Mutating a nanobody against a FAS1-like dehydratase domain

The target is a FAS1-like dehydratase domain-containing protein from a Myxococcales bacterium.

Target sequence: MAKAEEFVGREYGPFTYHVGHEKIREYASATKNSHPWHHDEAAAEAVGGLMAPPMFAVIPTFKPVIACVSDEELEIDLAKLVHGEQEFQFHRPIRAGDKLITTGCMETVREKGPMYFVKIRTTTTDGDGEAVVTGLWNLVIRI

Starting nanobody, numbered sequentially along the chain: DVQLQASGGGSVQAGGSLRLSCVASQNINDIDFMGWYRQVPGSQRERVALINYEVGRYAGSVEGRFTISRDNAKNSIYLQMNNLKPEDSAVYYCRAYAGLFYWGQGTQVTVSS

This is the structural model for those sequences.
Amino acid sequence: MAKAEEFVGREYGPFTYHVGHEKIREYASATKNSHPWHHDEAAAEAVGGLMAPPMFAVIPTFKPVIACVSDEELEIDLAKLVHGEQEFQFHRPIRAGDKLITTGCMETVREKGPMYFVKIRTTTTDGDGEAVVTGLWNLVIRI
Amino acid sequence: DVQLQASGGGSVQAGGSLRLSCVASQNINDIDFMGWYRQVPGSQRERVALINYEVGRYAGSVEGRFTISRDNAKNSIYLQMNNLKPEDSAVYYCRAYAGLFYWGQGTQVTVSS
């Protein structure tokens, strides 16, 4: 616990992800989301352009999360991951053409019994520095 | 496996400048991000600056004074350190992430009052 607390607040990244039109359509199709705002640029024009479904945010934020738990000084073995969940708070939708810049931060690390409980915050901005999405990732990793 | 060679440390008076260099053994376009950490004796290494292909990030204590940059042709990143303060004195380490983390050897920076 005391050693792990020394890693709280460390930042990992930046990681850049360029959001493609076809990637949005592929994701929406694969998740059976037929809403025209995720498929049809003409239909989406009224709402500011083609946009990704919310859980698309996993794609640009996954590598930052992996980097946070891959720090060898932390001594966490990702192969022992037992449970993971995420939630996203959007400041605006992710849109086709966005340049997304994400940093991961170790927010908490708690040891309880045979498990580590790790909370990671991902902070994603666009190329102008404006907030797009904040991710909260809760991981449970066997010691 | 990424090998990193850091250089450019030295002694300067407060208010002075130094430029650190870090050469990577592989193409830095294949590295997710790199950066600089620093350590004083008895403390943990702290992040100074990180950079990917497109953007840099800085610790608050150095923002506005330090600039991280990269040169793809020389397979290198740099840390331009301006307006140096005695509290910037430390051993500076280069680090890279490419699926795993890799450390370079340190280079000493000493800022005298």

Every structure and every effect on binding described here comes from computation, and none has been measured.

1. What does F101L do in the nanobody's CDR3? Its predicted effect is negative. F101 lies against the target's Y12, S70 and D71, and leucine keeps Y12 and D71 but loses S70. Nearby, the binder's R95 loses its salt bridge to target E72, and its W103 switches a hydrogen bond from target E72 to E73. The broad ring probably fills this spot better and steadies its neighbours.

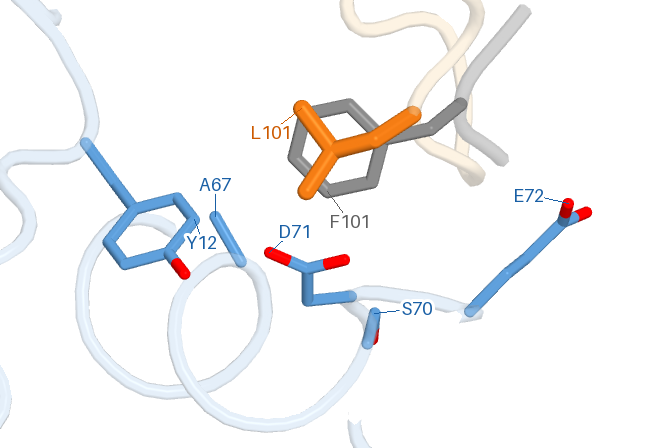
F101L beside target Y12, S70, D71 and E72, with the old side chain gray, the new one orange and the target's residues blue. Each close-up shows one of several predicted models, with close polar atoms joined by dashes; some don't hold up in repeat predictions, and the text doesn't count them.

2. How does I51Y, in CDR2, fare? It is predicted to be very harmful, and no reliable complex emerges. I51 only grazes target P14, so lost contacts explain little. The larger tyrosine may disturb the loop's own packing.

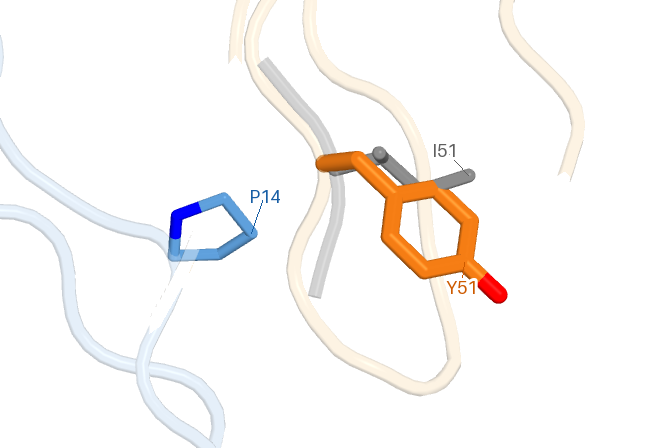
I51Y overlaid on the parent's pose, near target P14.

3. What happens with Y97T in CDR3? The predicted effect is strongly negative. Y97 rests on target F15 and A67, bridging a strand and a helix, whereas the mutant has no dependable binding position. Threonine is probably too short to cover this hydrophobic patch.

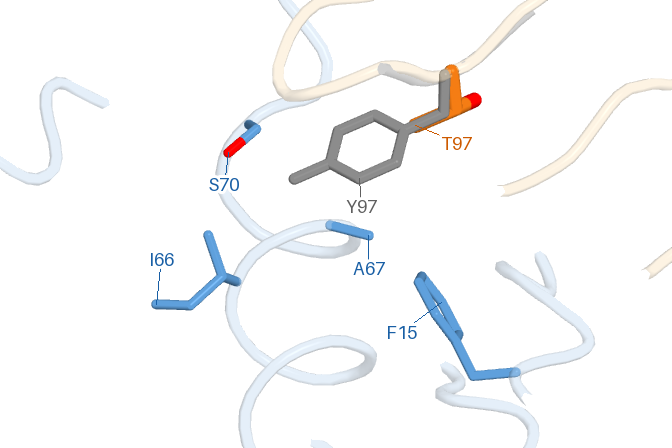
Y97T overlaid on the parent's pose, with target F15, I66, A67 and S70.

4. And Y97R, at the same position? This mutation is also predicted to be very harmful, leaving the docking uncertain. Arginine has length, but it brings a flexible, charged chain to the nonpolar target residues F15 and A67. Together with the threonine result, this suggests that the site favors tyrosine's flat ring.

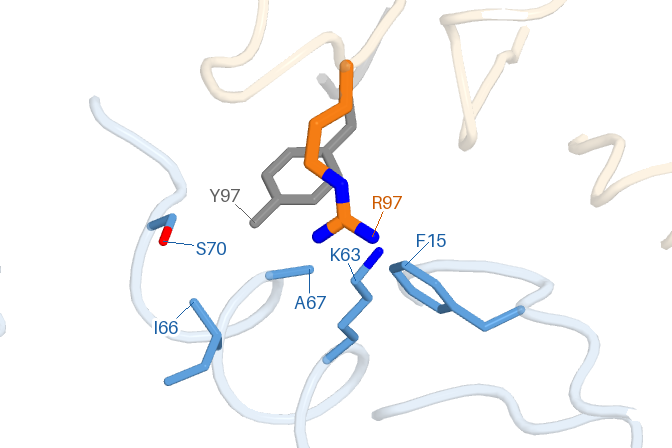
Y97R overlaid on the parent's pose, with target F15, K63 and A67.

5. What follows from D32N+F33S in CDR1? A large negative effect is predicted, with no trustworthy pose. In the parent sequence, D32 touches target F15 and forms a salt bridge with K63, while F33 covers target Y12, G13 and F15. Asparagine removes the charge and serine removes the ring. Either loss could be responsible.

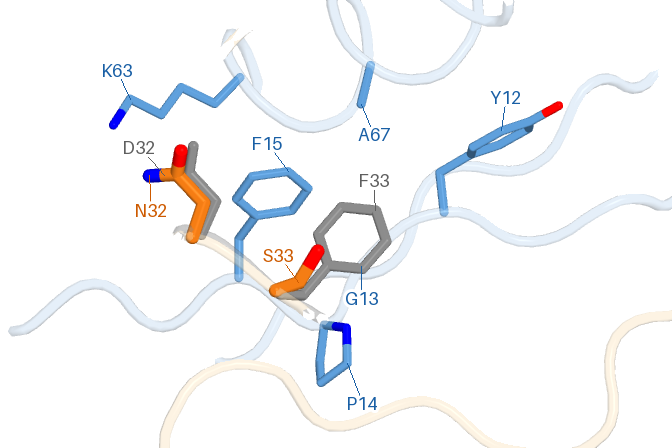
D32N+F33S overlaid on the parent's pose, with target Y12, G13, F15 and K63.

6. How does F33I+Y97W compare with the parent sequence? The pair is predicted to be very harmful and cannot be placed on the target with confidence. Both original rings contact target F15. Isoleucine lacks a flat face and tryptophan may be too bulky, so hydrophobicity alone seems insufficient, although the two effects cannot be separated.

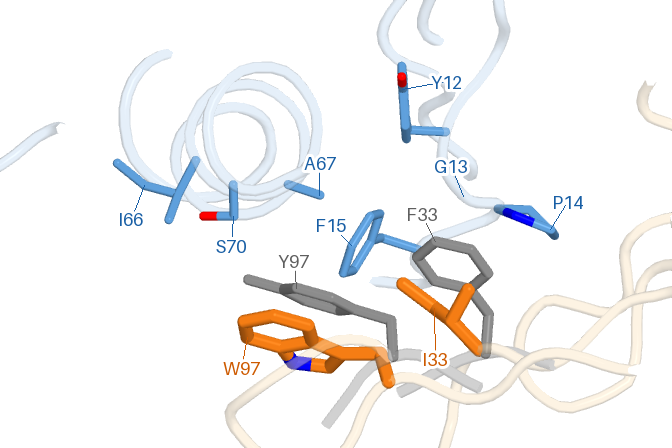
F33I+Y97W overlaid on the parent's pose, with target Y12, G13, F15 and A67.

7. What does N52Y do in CDR2? Its predicted effect is strongly negative, and no convincing complex forms. N52 sits against target P14 and makes hydrogen bonds to that residue's backbone and to T16. Tyrosine probably cannot fit the same space or reproduce the small amide's bonds.

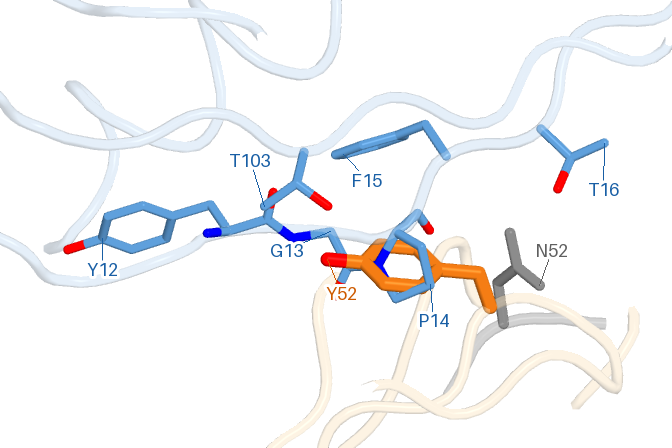
N52Y overlaid on the parent's pose, with target P14, F15 and T16.

8. What about N52Q+Y97R? Once more the mutant is predicted to be very harmful, with an unresolved pose. Glutamine's extra carbon could displace the amide from target P14 and T16. However, Y97R, which removes the ring from target F15 and A67, has a similar effect alone, so this mutant says little about glutamine.

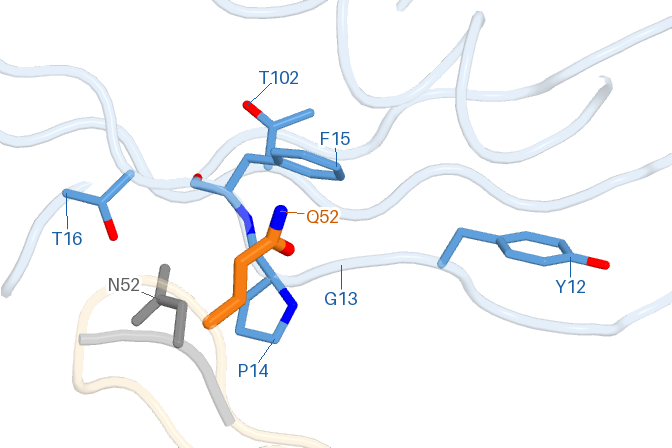
N52Q overlaid on the parent's pose, with target P14, F15 and T16.

9. How does D32Y+F33L turn out? The predicted effect is large and negative, and the binding position is again uncertain. Tyrosine cannot replace D32's salt bridge to target K63, and leucine offers no ring to target Y12, G13 and F15. Both are plausible causes, and neither is isolated.

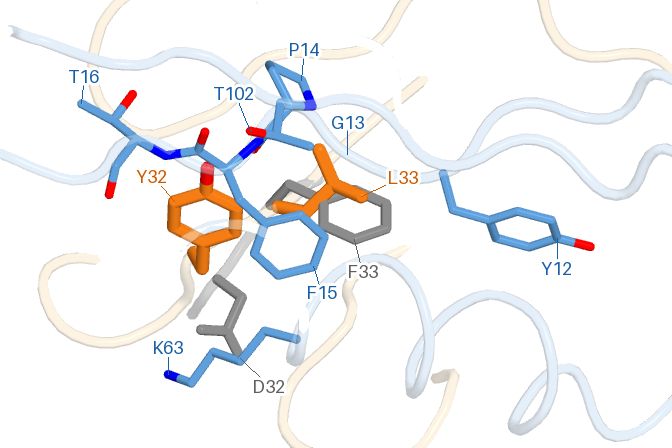
D32Y+F33L overlaid on the parent's pose, with target Y12, G13, F15 and K63.

10. What is the effect of R57N in CDR2? It is predicted to be helpful. R57 leans on target P14, while asparagine only brushes target G13, P14 and T103. Elsewhere, the binder's R95 is no longer close to the like-charged target R10. That may help, but the contacts do not clearly explain the gain. R57N joins the parent sequence.

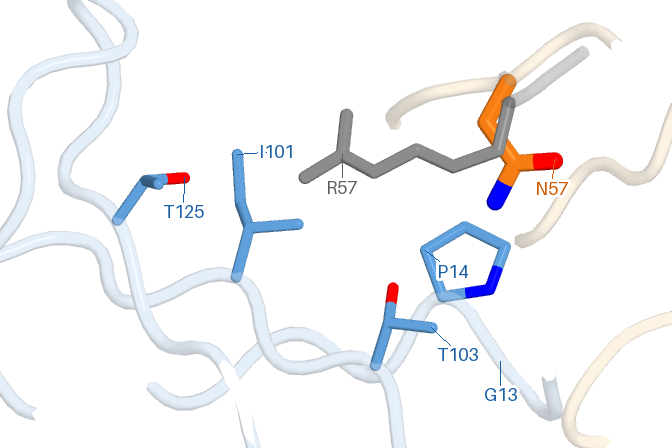
R57N beside target G13, P14 and T103.

11. What comes of L50V+G99L, in CDR2 and CDR3? A strongly negative effect is predicted, with no reliable docking. L50 lies over target G13, and the binder's G99 makes only faint contact with target S70. Valine may fall short of the target, while leucine may crowd its helix or strain CDR3. Either mutation could account for the result.

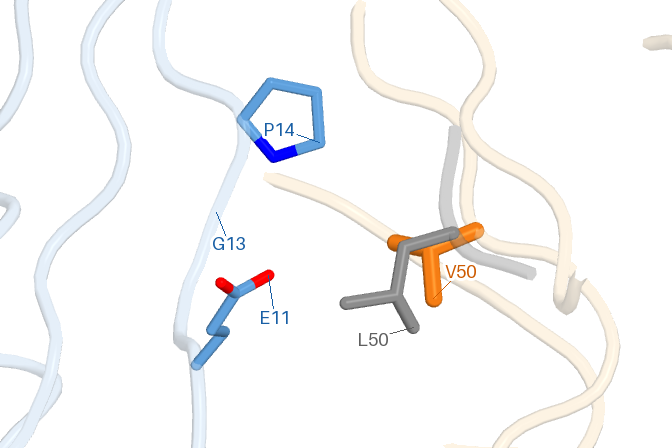
L50V beside target E11, G13 and P14.

12. How does F33Y fare in CDR1? The predicted effect is positive. Tyrosine keeps the ring's contacts with target Y12, G13 and F15 and adds a hydrogen bond to the backbone of G13. The hydroxyl apparently finds a partner at no cost to packing. The gain comes even though the binder's R95 is again near target R10. F33Y is carried forward.

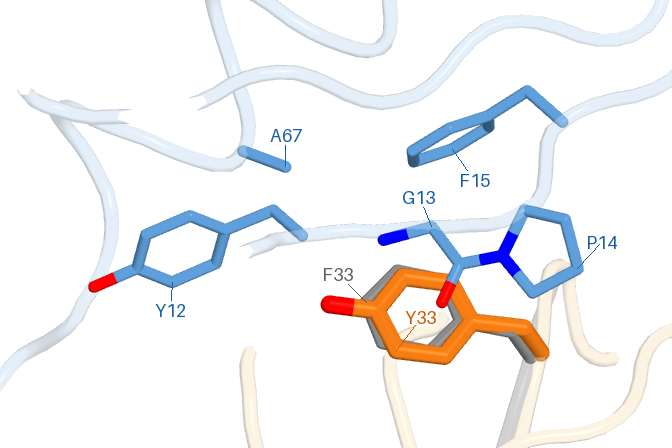
F33Y beside target Y12, G13, P14 and F15.

13. What does D32W do by itself? It is predicted to be very harmful, yielding no credible pose. Tryptophan gives up the salt bridge to target K63 and adds bulk beside target F15. Every replacement tried here removes the negative charge, which suggests that it matters, though crowding could also contribute.

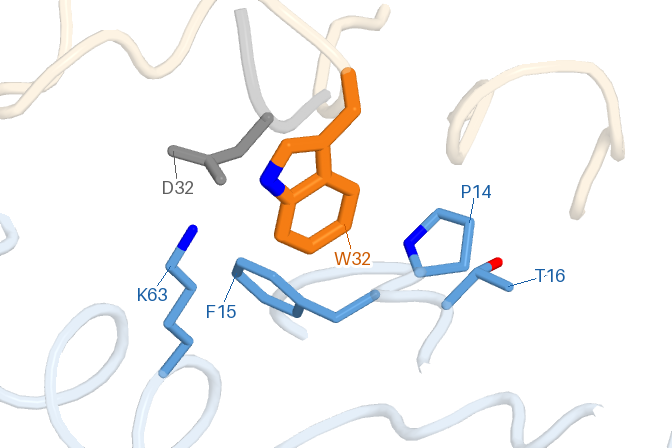
D32W overlaid on the parent's pose, with target F15, T16 and K63.

14. What happens with E54D+G56A in CDR2? The pair is predicted to be helpful. E54 forms a hydrogen bond with target H18, and contacts target K99 through packing and a salt bridge. Aspartate keeps both K99 interactions and trades H18 for packing and a hydrogen bond with target T16, which the binder's Y53 stops touching. G56 grazes target P14, whereas alanine has no stable contact. The shorter acid may fit better, or alanine may stiffen the loop, so neither gets sole credit. Both enter the parent sequence.

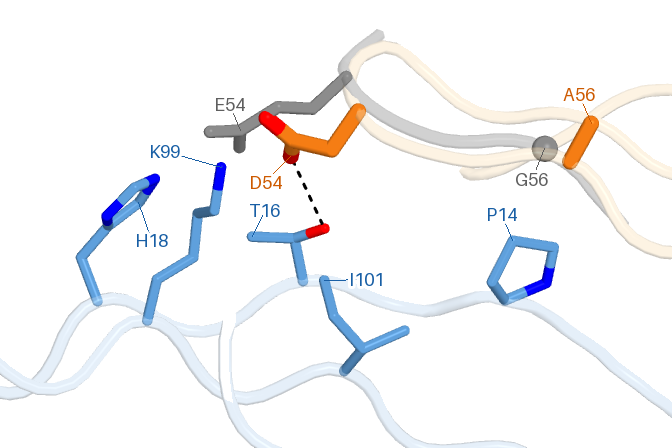
E54D+G56A beside target P14, T16, H18 and K99.

15. In this background, what does Y33F do? Its predicted effect is negative. The ring still covers target Y12, G13 and F15, but the hydrogen bond to the G13 backbone disappears. The binder's W103 also loses contact with target E73, while its Q44 gains a hydrogen bond to target R10. The reversal supports the inference that the hydroxyl is useful, and Y33 stays.

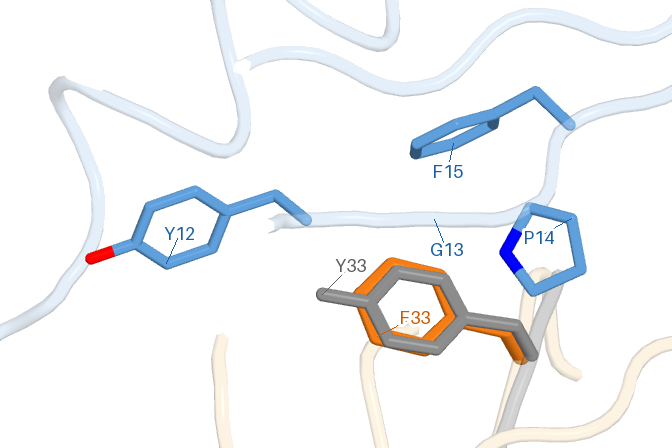
Y33F beside target Y12, G13, P14 and F15.

The best design carries F33Y+E54D+G56A+R57N. It is predicted to bind far better than the starting nanobody, through a confidently modelled interface.

Final sequence: DVQLQASGGGSVQAGGSLRLSCVASQNINDIDYMGWYRQVPGSQRERVALINYDVANYAGSVEGRFTISRDNAKNSIYLQMNNLKPEDSAVYYCRAYAGLFYWGQGTQVTVSS

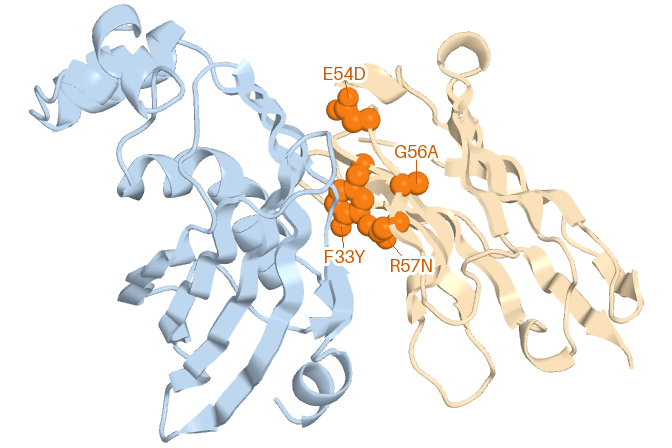
The whole final complex, with the target pale blue, the binder pale orange and the side chains that differ from the start as orange spheres.

The predictions favor a binder that covers the target's Y12 to T16 stretch and the neighbouring helix with well-fitted rings. Tyrosine suits binder position 33, where it also bonds to the target's G13 backbone, and position 97, over target F15 and A67. Phenylalanine at 101 is preferred to leucine against target Y12 and S70.

Around these rings, the predictions favor short polar side chains on the binder: aspartate at 32 for target K63, asparagine at 52 for target P14 and T16, aspartate at 54 (tested only with A56) for target T16 and K99, and asparagine over arginine at 57. The binder's R45, R47 and R95 meet target E73, E11 and D71/E72 respectively, but their importance is untested. The changes to avoid are large aromatics at binder positions 32, 51 and 52, loss of the ring at 97 and probably at 33, and the L50V+G99L pair.